# Reading a Minibinder Interface on a DUF3168 Domain-Containing Protein

The target is a DUF3168 domain-containing protein from Marinobacter sp.

Target sequence: MSAERAIYEILSTDGGVSQLVGKRIYPITIDQGAGLPAIAYQQISGPREHNVSGAIGWVQSRYQITVWAATYIEAVDLATAVRLAVDGLSGTKASLVIDHIFVVDEGDVSDLFAENTELNIYGKRIDAQIVFKE

Starting minibinder sequence: DEEDIESRYEKAREILRKIRKENPLLSGLSEREFWEFVDLAIIYLRRYEGDPDVNISNLKDEESAKIFSKKLVEFYKYIEEKKKRRQ

Structures and outcomes alike are a prediction model's reading of the interface, not laboratory measurements.

## Helix 1 and the first half of helix 3

With the starting design as the reference, what happens when one positive side chain stands in for another on helix 1, in p.Arg13Lys? The calculation rates the two about equally, so the reference stays as it is. Arg13 lies against the target's Ile28, and Lys13 does the same. A likely reason for the tie is that both side chains are long and positively charged.

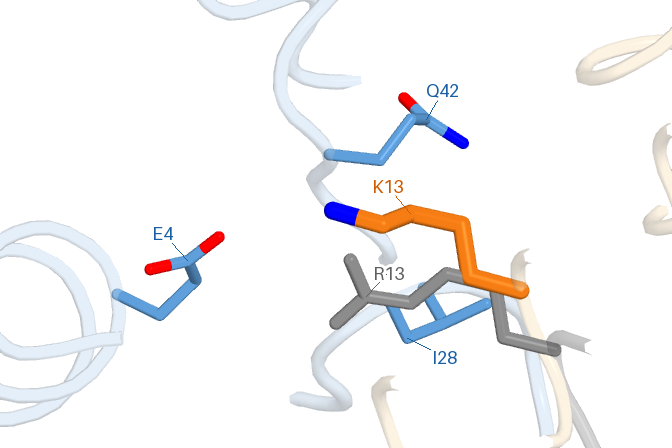
Close-up of p.Arg13Lys, with the old side chain in gray, the new one in orange and the target's Glu4, Ile28 and Gln42 in blue. Each close-up shows one of several predicted models, with close polar atoms joined by dashes; a bond that most other predictions lack is treated as absent in the text.

How does the interface respond when an acid on helix 3 becomes its neutral amide, in p.Glu36Gln? This replacement is favored by the calculation, and the mutant becomes the new reference. Glu36 rests on the target's Val109 and Phe113 and hydrogen-bonds to the backbone of Ser110. Gln36 keeps all of that and adds a hydrogen bond to the target's Gln64. The gain probably reflects a neutral amide pairing well with another amide while fitting the same space.

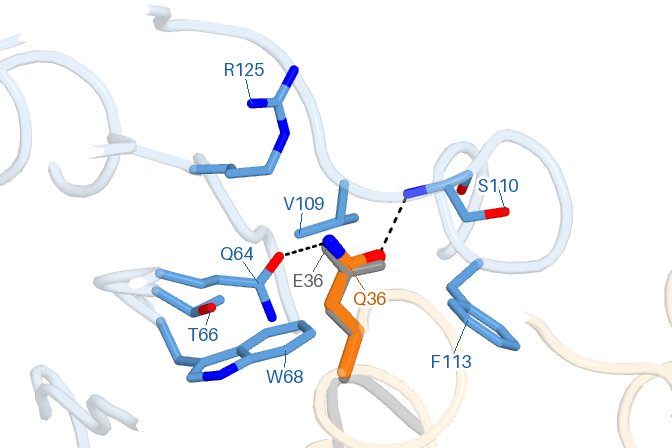
Close-up of p.Glu36Gln, showing the target's Gln64, Thr66, Trp68, Val109, Ser110, Phe113 and Arg125.

What if position 36 goes back to the acid while a helix 1 tyrosine is shortened, in p.Tyr9Asn with p.Gln36Glu? Predicted binding is about the same, and the reference is kept. Tyr9 loses its hydrogen bond to the target's Asp31 on becoming Asn9, though contact with Pro27 and Ile28 remains. Glu36 gives up the bond to Gln64. Elsewhere, the binder's Arg13 picks up a hydrogen bond to the target's Gln42, which may offset some of the loss. Since the two replacements come together, neither one's effect can be read alone.

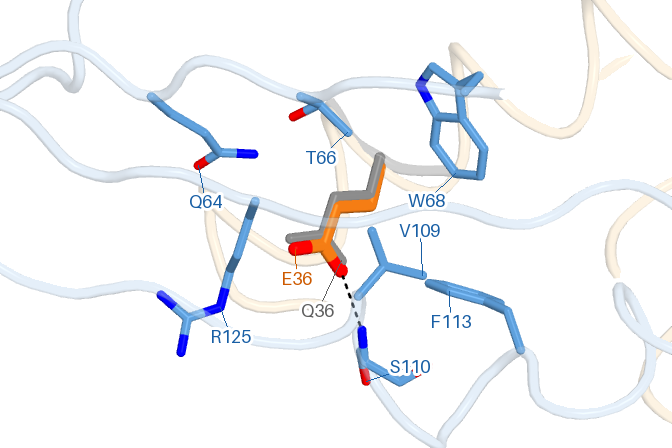
Close-up of p.Gln36Glu from the double mutant, with the target's Gln64, Thr66, Trp68, Val109, Ser110, Phe113 and Arg125.

## Position 39 and helix 4

Can a longer, neutral side chain replace the aspartate in the middle of helix 3, in p.Asp39Gln? Predicted binding is weaker, and the mutant is set aside. Asp39 hydrogen-bonds to the target's Trp68 and to the backbone of Ile30, and it touches Thr29, Ile30 and Trp68. Gln39 still reaches Trp68, but its other hydrogen bond moves to the backbone of Ile28 and its contact with Ile30 disappears. The extra length of glutamine may be what shifts it off the Ile30 site.

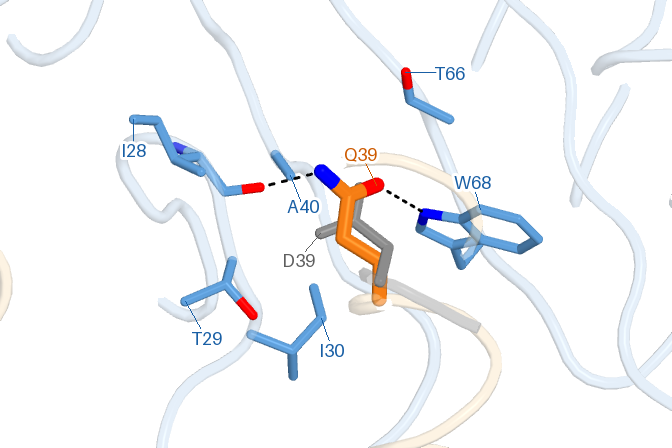
Close-up of p.Asp39Gln, with the target's Ile28, Thr29, Ile30, Ala40, Thr66 and Trp68.

What does helix 4 gain or lose when a charged residue turns greasy, in p.Lys82Ile? The calculation disfavors it, so the reference does not change. Lys82 forms a salt bridge with the target's Glu118 and also touches Leu119. Ile82 rests on Glu115 instead. An uncharged side chain cannot pair with an acid, which plausibly accounts for the drop, even though the binder's Arg85 takes up a salt bridge to Glu118.

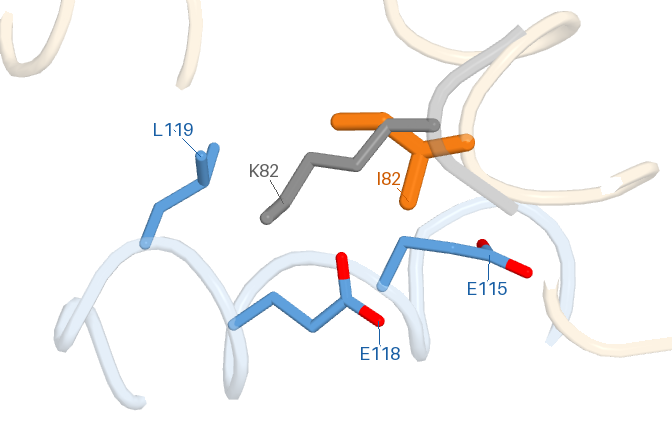
Close-up of p.Lys82Ile, showing the target's Glu115, Glu118 and Leu119.

## Helix 3 across the strands and loops

Is a small polar residue enough at position 36, as in p.Gln36Ser? Predicted binding comes out weaker, and Gln36 stays in the reference. Gln36 bonds to the target's Gln64 and to the backbone of Ser110, and covers Val109 and Phe113. Ser36 retains only the contact with Val109. Serine is probably just too short to do the rest.

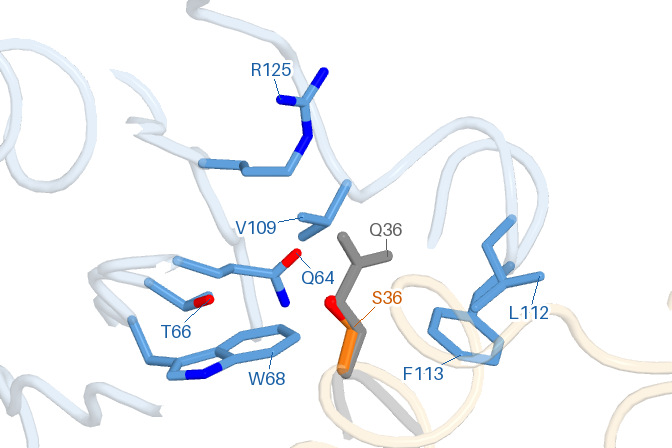
Close-up of p.Gln36Ser, with the target's Gln64, Thr66, Trp68, Val109, Leu112, Phe113 and Arg125.

What follows from reversing the charge near the start of helix 3, in p.Arg32Glu? It is disfavored by the calculation, and the reference stands. Arg32 makes a salt bridge with the target's Asp127, despite having the like-charged Arg62 and Arg125 close by, and its backbone hydrogen-bonds to Gln64. Glu32 has only a marginal contact with Gln64. A negative side chain cannot pair with Asp127, which is the simplest reading of the loss.

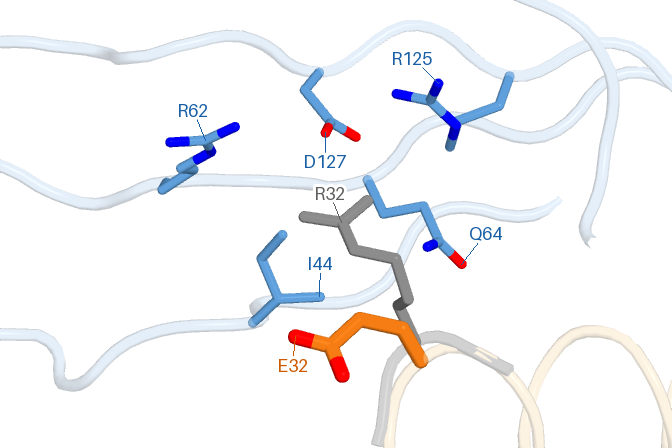
Close-up of p.Arg32Glu, showing the target's Ile44, Arg62, Gln64, Arg125 and Asp127.

Back at position 39, how does a compact, neutral side chain do, in p.Asp39Thr? The calculation sees no real difference, so Asp39 remains in the reference. Thr39 gives up the hydrogen bonds to Trp68 and to the backbone of Ile30, but gains one to the target's Thr29 and still packs against Ile30 and Trp68. Its modest size may be what lets it stay in the same pocket.

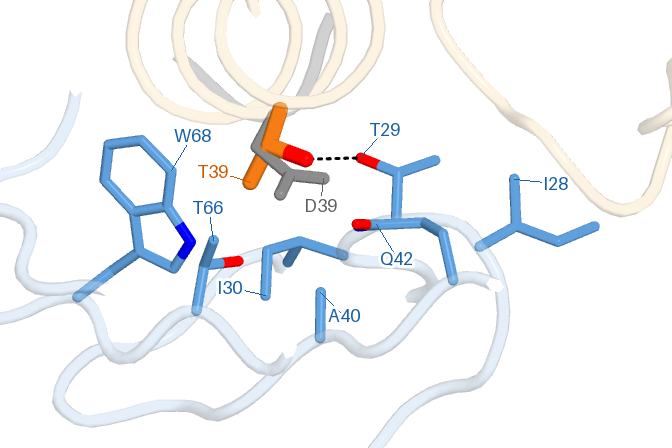
Close-up of p.Asp39Thr, with the target's Ile28, Thr29, Ile30, Ala40, Gln42, Thr66 and Trp68.

What becomes of helix 3 when its charge is reversed near one end and a proline enters further along, in p.Glu31Arg with p.Ile43Pro? Predicted binding is far weaker, and the mutant is dropped. Glu31 hydrogen-bonds to the target's Ser45, both side chain and backbone, while Ile43 sits among Ile30, Leu36, Trp68 and Ile121. In the mutant, the model cannot place either residue against the target with any confidence. Proline commonly disrupts helices, so it is a reasonable suspect, but the pairing leaves the share of each replacement unknown.

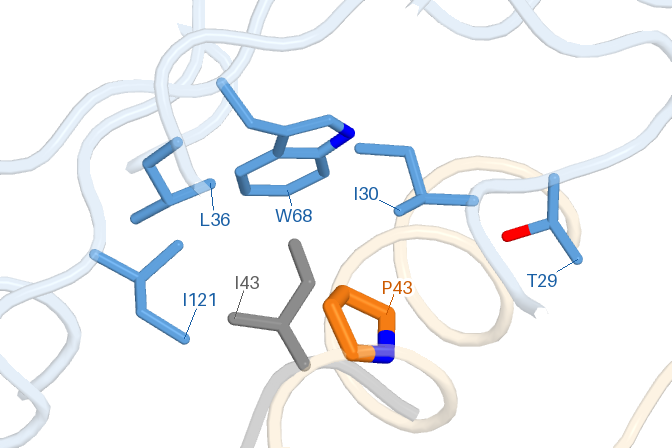
Close-up of p.Ile43Pro from the double mutant, with the target's Thr29, Ile30, Leu36, Trp68 and Ile121.

## The loop before helix 4, and the helices around it

Does an aromatic ring help in the loop, in p.Asn55His? It ranks level with the reference, which is retained. Asn55 has no lasting contact with the target, and His55 only grazes Asp31 and Gln32. So slight a change in contact fits an unchanged prediction.

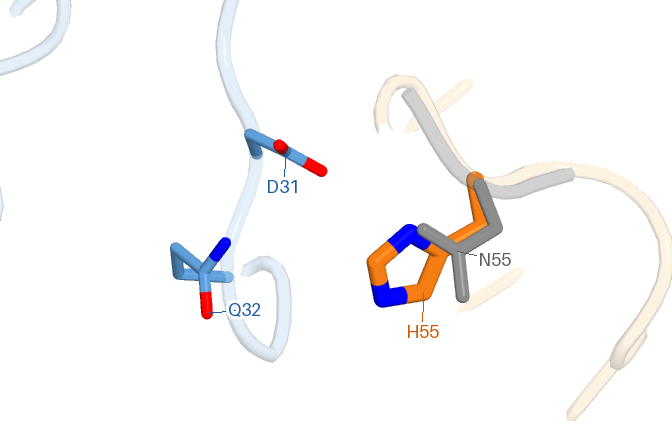
Close-up of p.Asn55His, showing the target's Asp31 and Gln32.

What comes of lengthening a helix 1 side chain while trimming one on helix 4, in p.Ala12Gln with p.Ile79Val? Predicted binding is stronger, and both replacements pass into the new reference. Residue 12 has no steady contact with the target before or after. Ile79 only skims the target's Leu112, whereas Val79 packs against it. Nearby, the binder's Arg47 trades its contact with Leu36 for a hydrogen bond to the backbone of Ala34, and Asn55 gains one to Gln32. The better packing at position 79 may contribute, but no mutant separates the pair.

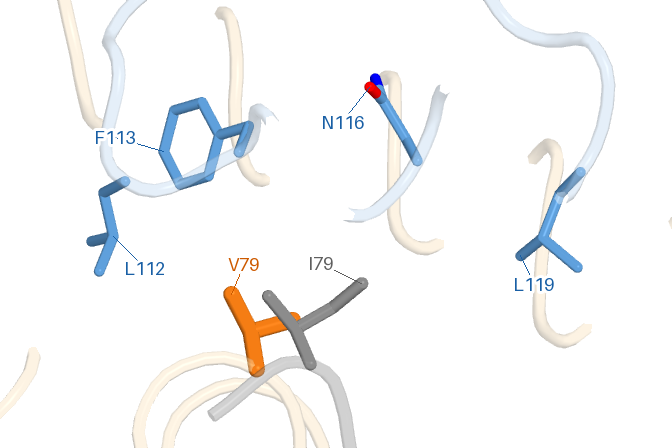
Close-up of p.Ile79Val from the double mutant, with the target's Leu112, Phe113, Asn116 and Leu119.

Does the new background alter the verdict on p.Asp39Gln? It is strongly disfavored by the calculation, and Asp39 stays. This time Gln39 does touch Ile30, along with Thr29, Ala40 and Trp68, but its hydrogen bond again goes to the backbone of Ile28 rather than that of Ile30. The binder's Arg47 also loses its bond to Ala34. The longer side chain again seems a poorer fit, though the contacts do not show why the drop is so large.

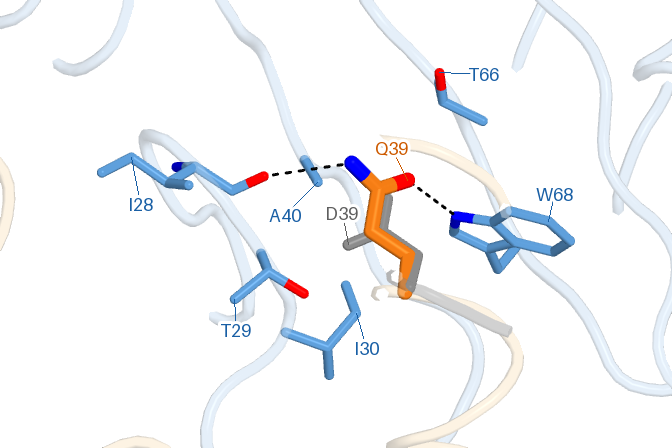
Close-up of p.Asp39Gln in the updated reference, with the target's Ile28, Thr29, Ile30, Ala40, Thr66 and Trp68.

What if both polar positions on helix 3 shrink together, in p.Gln36Asn with p.Asp39Gly? Predicted binding is weaker, and neither is carried forward. Asn36 still bonds to Gln64 and adds Thr66, but it loses Phe113 and the backbone of Ser110. Gly39 has only a backbone hydrogen bond to Thr29. Glycine has no side chain to offer Trp68 or Ile30, a likely cost, though the double mutant cannot say how much each position matters.

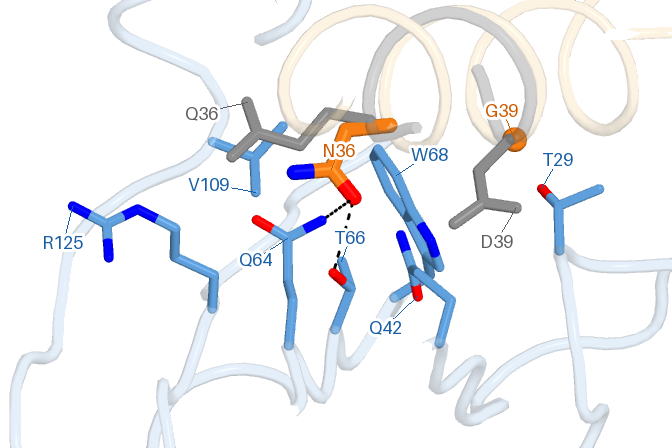
Close-up of p.Gln36Asn and p.Asp39Gly, with the target's Thr29, Gln42, Gln64, Thr66, Trp68, Val109 and Arg125.

## Helix 1 again, and the middle of helix 3

Can position 13 do without its charge, in p.Arg13Ile? The calculation disfavors it, leaving the reference as it was. In this reference Arg13 forms a salt bridge with the target's Glu4 while lying on Ile28. Ile13 keeps only Ile28. Losing the charge pairing is the probable cause, in keeping with the tie seen for lysine.

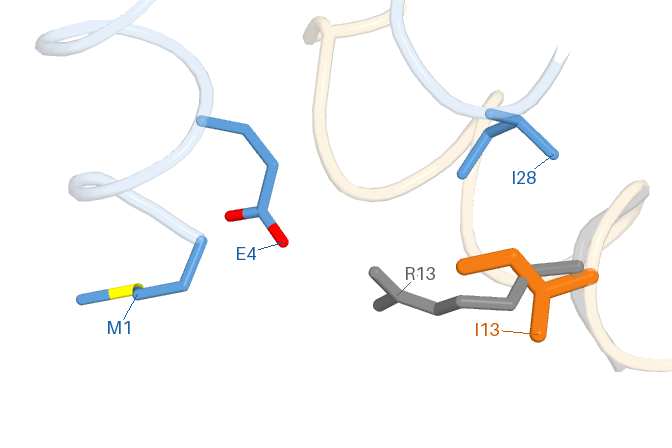
Close-up of p.Arg13Ile, showing the target's Met1, Glu4 and Ile28.

Further along the same helix, what does swapping a long cation for a small polar residue do, in p.Arg17Thr? Predicted binding is stronger, and the mutant becomes the reference. Yet Arg17 hydrogen-bonds to the backbone of the target's Gln43, and Thr17 has no steady contact at all. Gains appear elsewhere: the binder's Tyr44 meets Ile121, and Val79 reaches Phe113. The contacts at position 17 itself do not explain the improvement.

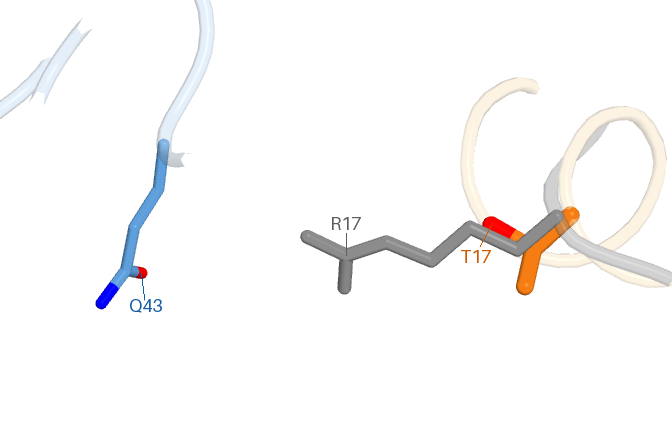
Close-up of p.Arg17Thr, with the target's Gln43.

And in this latest reference, where does p.Asp39Gln land? Predicted binding is weaker, and Asp39 is kept. Gln39 bonds to Gln42, Trp68 and the backbone of Ile28, but loses Ile30 altogether. Even with more hydrogen-bonding partners, the longer side chain appears not to make up for the site that aspartate occupies.

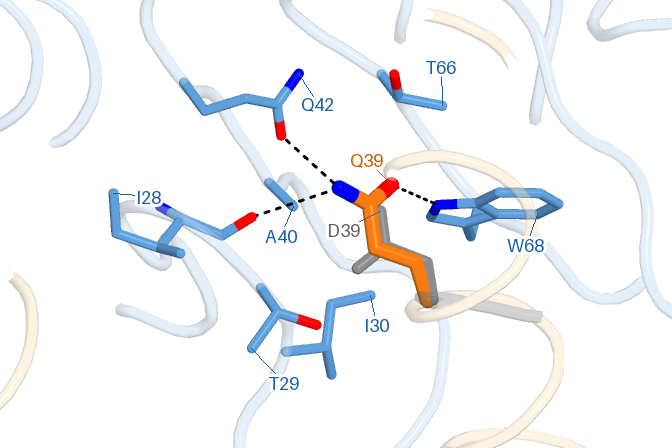
Close-up of p.Asp39Gln in the latest reference, with the target's Ile28, Thr29, Ile30, Ala40, Gln42, Thr66 and Trp68.

## The complete interface

The best design overall is the p.Arg17Thr mutant, which also carries p.Glu36Gln, p.Ala12Gln and p.Ile79Val. Its predicted binding is far stronger than that of the starting design.

Final minibinder sequence: DEEDIESRYEKQREILTKIRKENPLLSGLSEREFWQFVDLAIIYLRRYEGDPDVNISNLKDEESAKIFSKKLVEFYKYVEEKKKRRQ

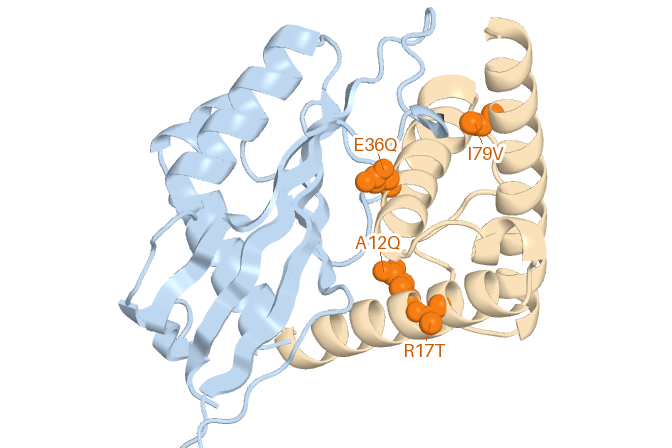
The whole final complex, with the target in pale blue, the binder in pale orange and the side chains that differ from the start as orange spheres.

## What this target wants from a binder

The predictions favor a binder whose helix 3 carries most of the interface. Its Leu40 and Ile43 supply a greasy surface for the target's Trp68, Ile121 and neighboring residues. Neither was tested alone, but proline at 43, combined with a charge reversal at 31, goes with a severe loss and is best avoided.

Position 39 favors a compact side chain that stays by Ile30 and Trp68: aspartate or threonine, not glutamine, which falls short in every background tried. Glycine also looks unpromising, though it was seen only alongside a change at 36. Position 36 favors glutamine, long enough to reach Gln64, Ser110 and Phe113 together. Serine is too small, and glutamate ranks lower in the direct comparison, though not clearly so when it returns with a change at position 9.

Charge should complement the target's acids. The predictions favor a positive residue at 32 for Asp127, at 82 for Glu118, and at 13, where arginine and lysine rank alike, near Glu4. Valine at 79 suits Leu112, with the caveat that it arrived together with glutamine at 12. Finally, position 17 is a reminder that losing a contact need not weaken predicted binding.